The target is the Bacteriophage T5 Orf172 DNA-binding domain-containing protein from Pricia sp., possibly just one domain of it.

Target sequence: MVYYLYIINCVGTDYYKIGVSDRPKSRVVTLQTGCPYCLELVKKYAFKTKLEAYAAEAVTHRVLNDHLVHGEWFKLKYFKLIRWEHITKGNRQQKEYAYRARLLSQQ

Starting minibinder: QKESEEEEIEEKIEGLQFLYNILVRGIEEAKKKNDKELRRIIKFLIRESPELRKLLASSKDYESVIDFLSQ

Co-folded model of the target and the binder:
Amino acid sequence: MVYYLYIINCVGTDYYKIGVSDRPKSRVVTLQTGCPYCLELVKKYAFKTKLEAYAAEAVTHRVLNDHLVHGEWFKLKYFKLIRWEHITKGNRQQKEYAYRARLLSQQ
Amino acid sequence: QKESEEEEIEEKIEGLQFLYNILVRGIEEAKKKNDKELRRIIKFLIRESPELRKLLASSKDYESVIDFLSQ
Repeated sequence: MVYYLYIINCVGTDYYKIGVSDRPKSRVVTLQTGCPYCLELVKKYAFKTKLEAYAAEAVTHRVLNDHLVHGEWFKLKYFKLIRWEHITKGNRQQKEYAYRARLLSQQ
Repeated sequence: QKESEEEEIEEKIEGLQFLYNILVRGIEEAKKKNDKELRRIIKFLIRESPELRKLLASSKDYESVIDFLSQ
């Protein structure tokens, strides 16, 4: 079973929800019933284990705590979102090779 | 099917890359705020994830991570 860290946006706003689910698309549908804004799943990250996904959530929530609004909703200003994605894109090519070589060695 | 396998592999690669970046930021946050619980969570995750350890071992951040773990 694959576990996702997901990022949901209230379309047209700076509000984002960051959580964990094995079915992030279904999570959006559930959340939509209580939200007057259109919700969009803007990103999901897959993890091999539940422990990794929940740890990623915990660290992410702590890093973003100064932007917490309510529950697991954060107000991420324009440049905060850009900096977030910039950090996640660094050294992708090298990491991809290391990850793939590792998967092959474990087969 | 190959397309499904390639998508799953790519998603896991993105997940590992995301985890790496958020850990680096998490270490900075833990030091800045002296957040002992965050430190404990980061140490736990590094201990429990061999793939993350191998990535960190080959990264430019290796020495700073080792220094952090030794505290």

All structures and binding outcomes here are computed predictions, untested by experiment.

The first variant, K33N in helix 1, left predicted binding about the same. Binder Lys33 had formed a salt bridge with target Asp66, which asparagine could not replace. Binder Glu29 also stopped sitting close to Asp66, so losing a repulsion may have offset losing an attraction. The starting design was kept.

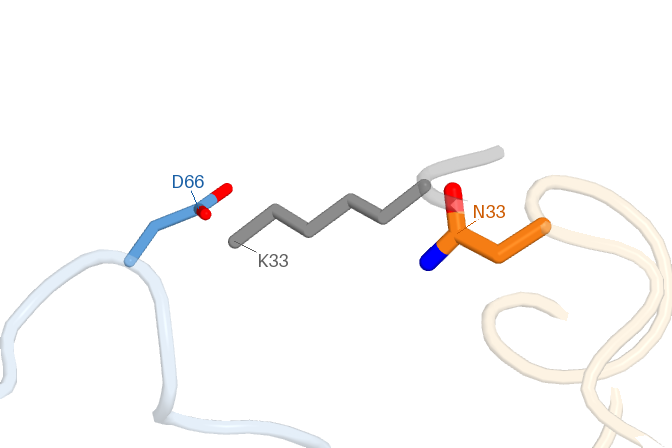
K33N near target Asp66, with the old side chain gray, the new one orange and target residues blue. These views use one predicted model apiece and draw its polar contacts as dashes; the text follows the consensus of the predictions, so the two can differ.

L45F, in helix 2, was predicted to boost binding. Leucine had touched target Glu52 and Ala55. Phenylalanine kept Ala55 and reached Leu51, Tyr54 and Ala58 as the pose shifted. Its broad ring probably covered this nonpolar helical surface better, outweighing a lost hydrogen bond between binder Ser49 and target Glu52. This became the best design so far and the base for further mutations.

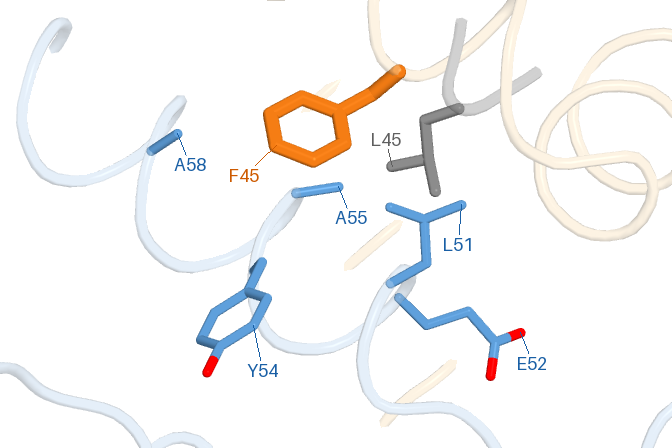
L45F with target Leu51, Glu52, Tyr54, Ala55 and Ala58.

With L56I in helix 3, predicted binding was weaker. Isoleucine reached target Leu104, where leucine had made no lasting contact, but the binder moved and its Phe45 lost target Tyr54 and Ala58. The new contact apparently did not repay that loss, and Leu56 stayed.

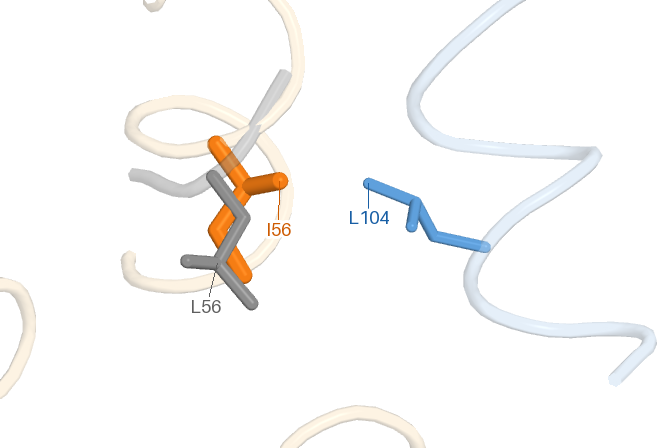
L56I and target Leu104, with the old binder overlaid on the new pose.

G26V/S59T was expected to reduce affinity sharply. Binder Gly26, in helix 1, had grazed target Val59 and Val63, and loop residue Ser59 had grazed target Tyr97. The variant could not be placed reliably on the target. Valine may have crowded a spot that suited glycine, though the mutations were not tried separately.

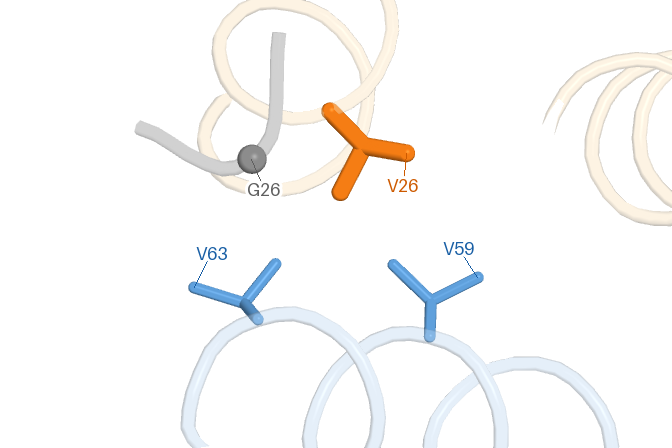
G26V beside target Val59 and Val63.

Predicted binding was also far weaker for K12I/D35W. In helix 1, binder Lys12 had rested against target Ala46 and Lys48, while loop residue Asp35 had paired with target Arg62. No dependable pose emerged. Tryptophan cannot form that salt bridge, but either mutation could have been responsible.

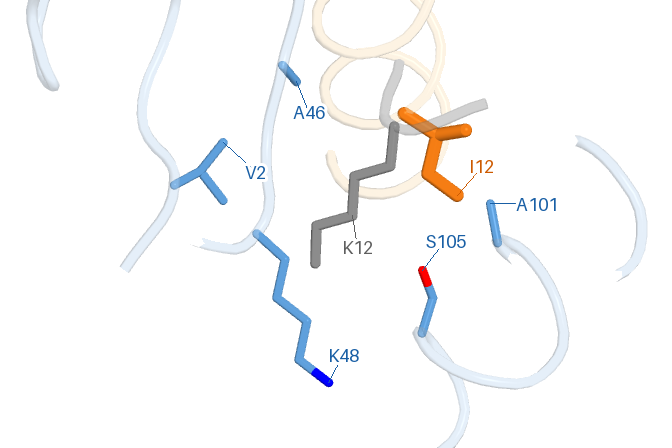
K12I overlaid on the earlier design's pose, with target Val2, Ala46, Lys48, Ala101 and Ser105.

R25Y/L56K was predicted to diminish binding greatly. In helix 1, tyrosine kept arginine's contact with target Val63 and added Ile87, while neither residue at binder position 56 engaged the target. Binder helix 3 lost its contacts with target Glu52. Lysine might have unsettled the binder's own packing, but the contacts gave no clear explanation.

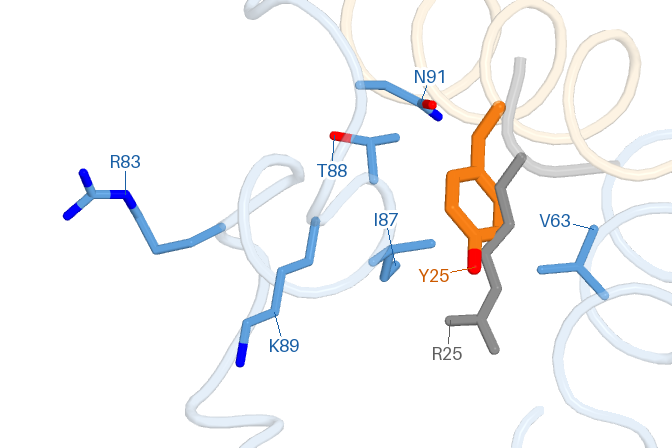
R25Y among target Val63, Arg83, Ile87, Thr88, Lys89 and Asn91.

E48Q, in helix 2, made no appreciable difference to predicted binding. Neutral glutamine lay against target Leu51, which glutamate had only brushed, while binder Glu51 and Leu52 lost touch with target Glu52. The charge seemed dispensable, and the L45F design remained the best so far.

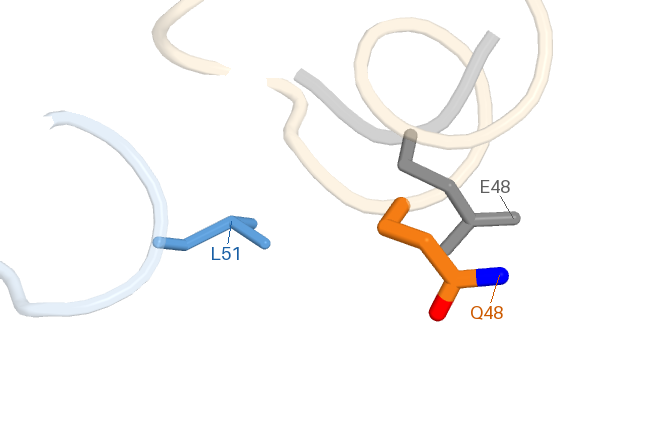
E48Q next to target Leu51.

The helix 1 pair K12E/Y20F was expected to reduce affinity. Glu12 gave up lysine's contact with target Ala46, kept Lys48 and formed a salt bridge with Arg102. The ring at binder position 20, now without its hydroxyl, moved from target Tyr97 to Gln94. The new charge pair was not enough to carry the variant forward.

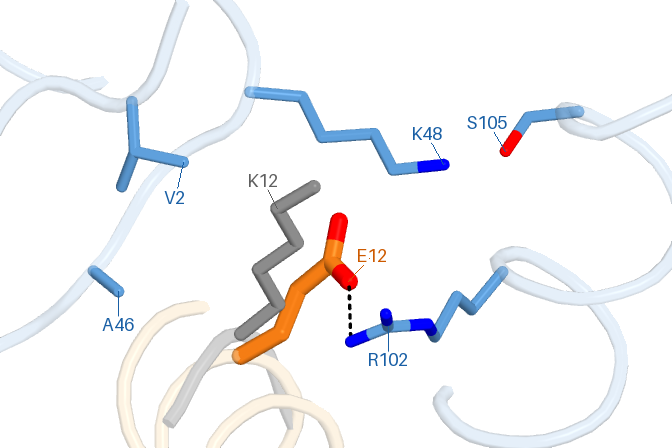
K12E with target Val2, Ala46, Lys48, Arg102 and Ser105.

For N21E/L55S, predicted binding was much weaker. Binder Asn21 in helix 1 had skimmed target Ile87, and Leu55 in helix 3 had leaned on target Tyr97. Neither replacement held a contact, and the shifted pose separated binder Ile41 from target Ala58. Lost hydrophobic bulk or the added charge could have been the cause.

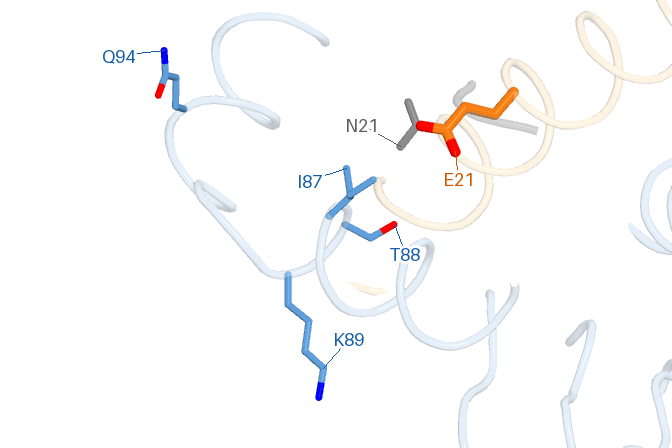
N21E near target Ile87, Thr88, Lys89 and Gln94.

L23R/R25Q, both in helix 1, was predicted to diminish binding severely. Binder Leu23 had lightly touched target Val59, and Arg25 had lain against target Val63. The variant had no trustworthy pose to inspect. A charged arginine may have been poorly suited to the nonpolar surroundings of position 23, though its effect was not isolated.

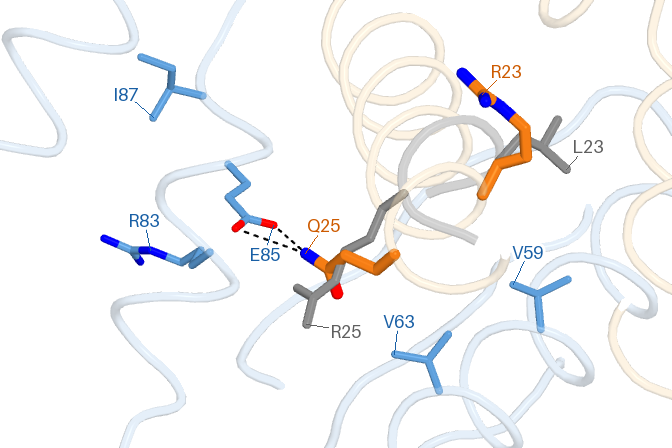
L23R/R25Q with target Val59, Val63, Arg83, Glu85 and Ile87.

A large drop in affinity was expected from E8R/L55V. In helix 1, arginine lost glutamate's contact with target Val2, while the smaller valine at binder position 55 still reached target Tyr97. Binder Ile41 and Phe45 both lost target Ala58. That loosening of helix 2 may have mattered more than a new salt bridge between binder Glu51 and target Lys48.

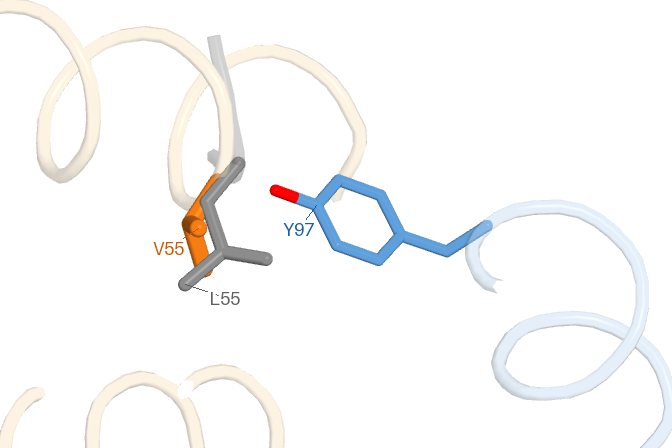
L55V against target Tyr97.

D35E/L38Y made predicted binding far weaker. Binder Asp35 had paired with target Arg62, and Leu38 in helix 2 had nestled against target Val59 and Arg62. The modelled placement was too uncertain to show new contacts. Although the negative charge was conserved, both side chains grew, perhaps beyond what this spot could accommodate.

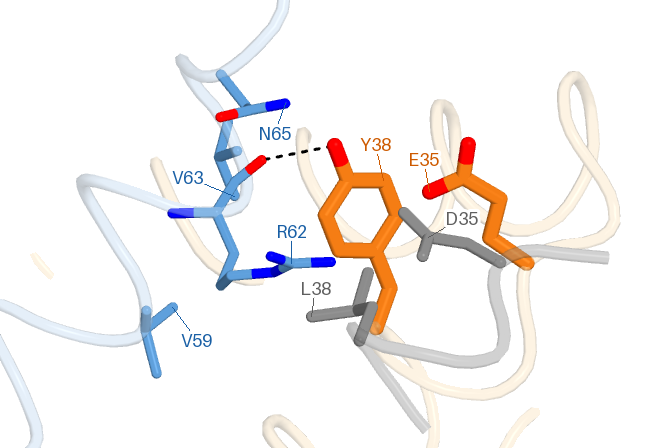
D35E/L38Y with target Val59, Arg62, Val63 and Asn65.

L23Q/I42L was expected to reduce affinity substantially. Gln23 lost leucine's slight contact with target Val59, while Leu42 in helix 2 touched it more fully than isoleucine had. The pose shifted, pulling binder Phe18 off target Ala56 and binder Leu19 off target Glu52 and Ala55. As with L23R, a polar residue at position 23 may have disturbed hydrophobic packing, but again there was a second mutation.

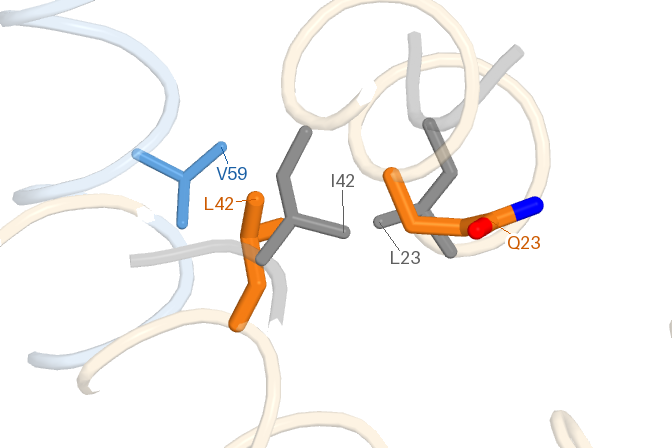
L23Q/I42L around target Val59.

Predicted binding was stronger with E48Q/V65A. Gln48 only brushed target Leu51, as glutamate had, and neither valine nor alanine at position 65 in helix 4 held a target contact. The pose shifted and binder Ile22 gained target Trp84. Since E48Q alone had been neutral, V65A or the combination probably acted indirectly, perhaps by changing how the helices settled. Both mutations joined L45F in the best design so far.

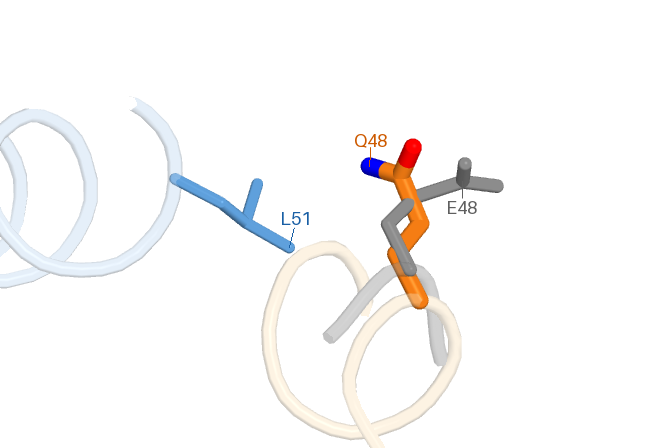
E48Q beside target Leu51.

K12Y left expected affinity essentially unchanged. Lysine now touched only target Ala46, whereas tyrosine also covered Val2, Phe47 and Lys48. However, binder Glu8 lost target Val2 and binder Ile22 lost target Trp84, possibly cancelling the gain. Lys12 was retained.

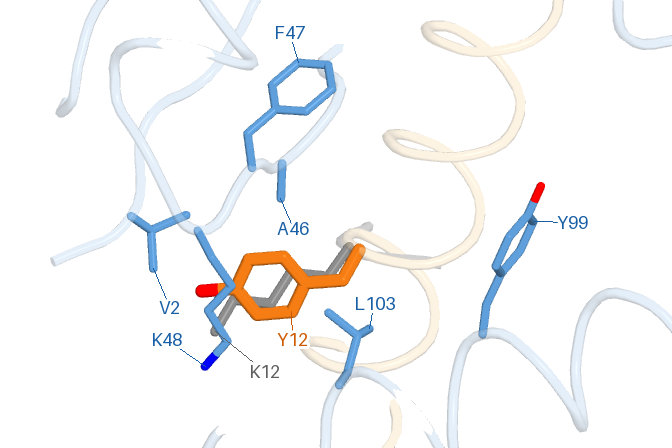
K12Y with target Val2, Ala46, Phe47, Lys48, Tyr99 and Leu103.

K12F/Y20F was predicted to diminish binding. Phe12 reached the same target residues as Tyr12 had, but Phe20 lost tyrosine's contact with target Lys95, and binder Glu14 came off target Tyr45. The similar ring at position 12 had been tolerated, and both variants containing Y20F had fallen back, which cast suspicion on Y20F without proving it responsible.

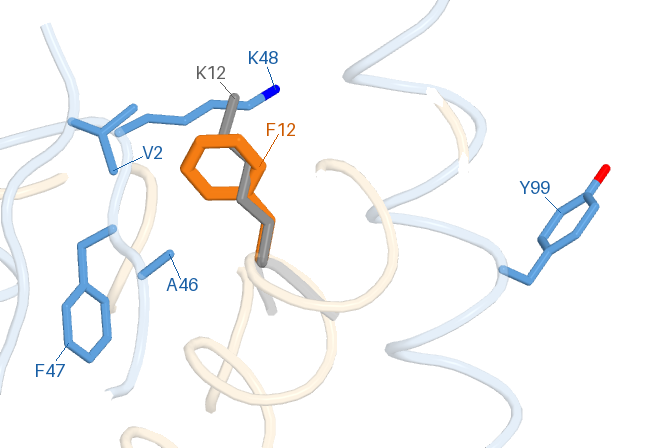
K12F with target Val2, Ala46, Phe47, Lys48 and Tyr99.

The best design overall was L45F/E48Q/V65A, with a confidently modelled interface and far stronger predicted binding than the start.

Final sequence: QKESEEEEIEEKIEGLQFLYNILVRGIEEAKKKNDKELRRIIKFFIRQSPELRKLLASSKDYESAIDFLSQ

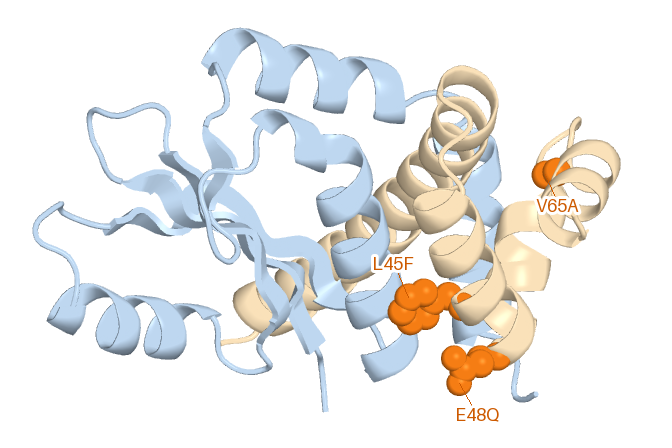
The final complex, with the target pale blue, the binder pale orange and the changed side chains as orange spheres.

The predictions favored a hydrophobic center, with binder Phe18, Leu19 and Ile22 covering target Tyr45, Phe47, Ala56, Val59 and Trp84. Alongside them, binder Leu38 and Ile41 supplied aliphatic contacts around target Ala58, Val59 and Arg62. The clearest preference was for an aromatic ring at binder position 45, spanning target Leu51, Tyr54, Ala55 and Ala58. At the edges, binder Glu11, Glu14 and Asp35 paired with target Lys44, Lys43 and Arg62, respectively, whereas the salt bridge from binder Lys33 appeared optional.

Elsewhere on the binder, the predictions favored Gln48 together with a small Ala65, and leucine over isoleucine at position 56. On the less certain evidence of paired mutations, they favored keeping Tyr20 and Leu55, and avoiding polar residues at position 23 or extra bulk at 26, 35 and 38. New peripheral contacts tended not to help when the central hydrophobic packing loosened in exchange.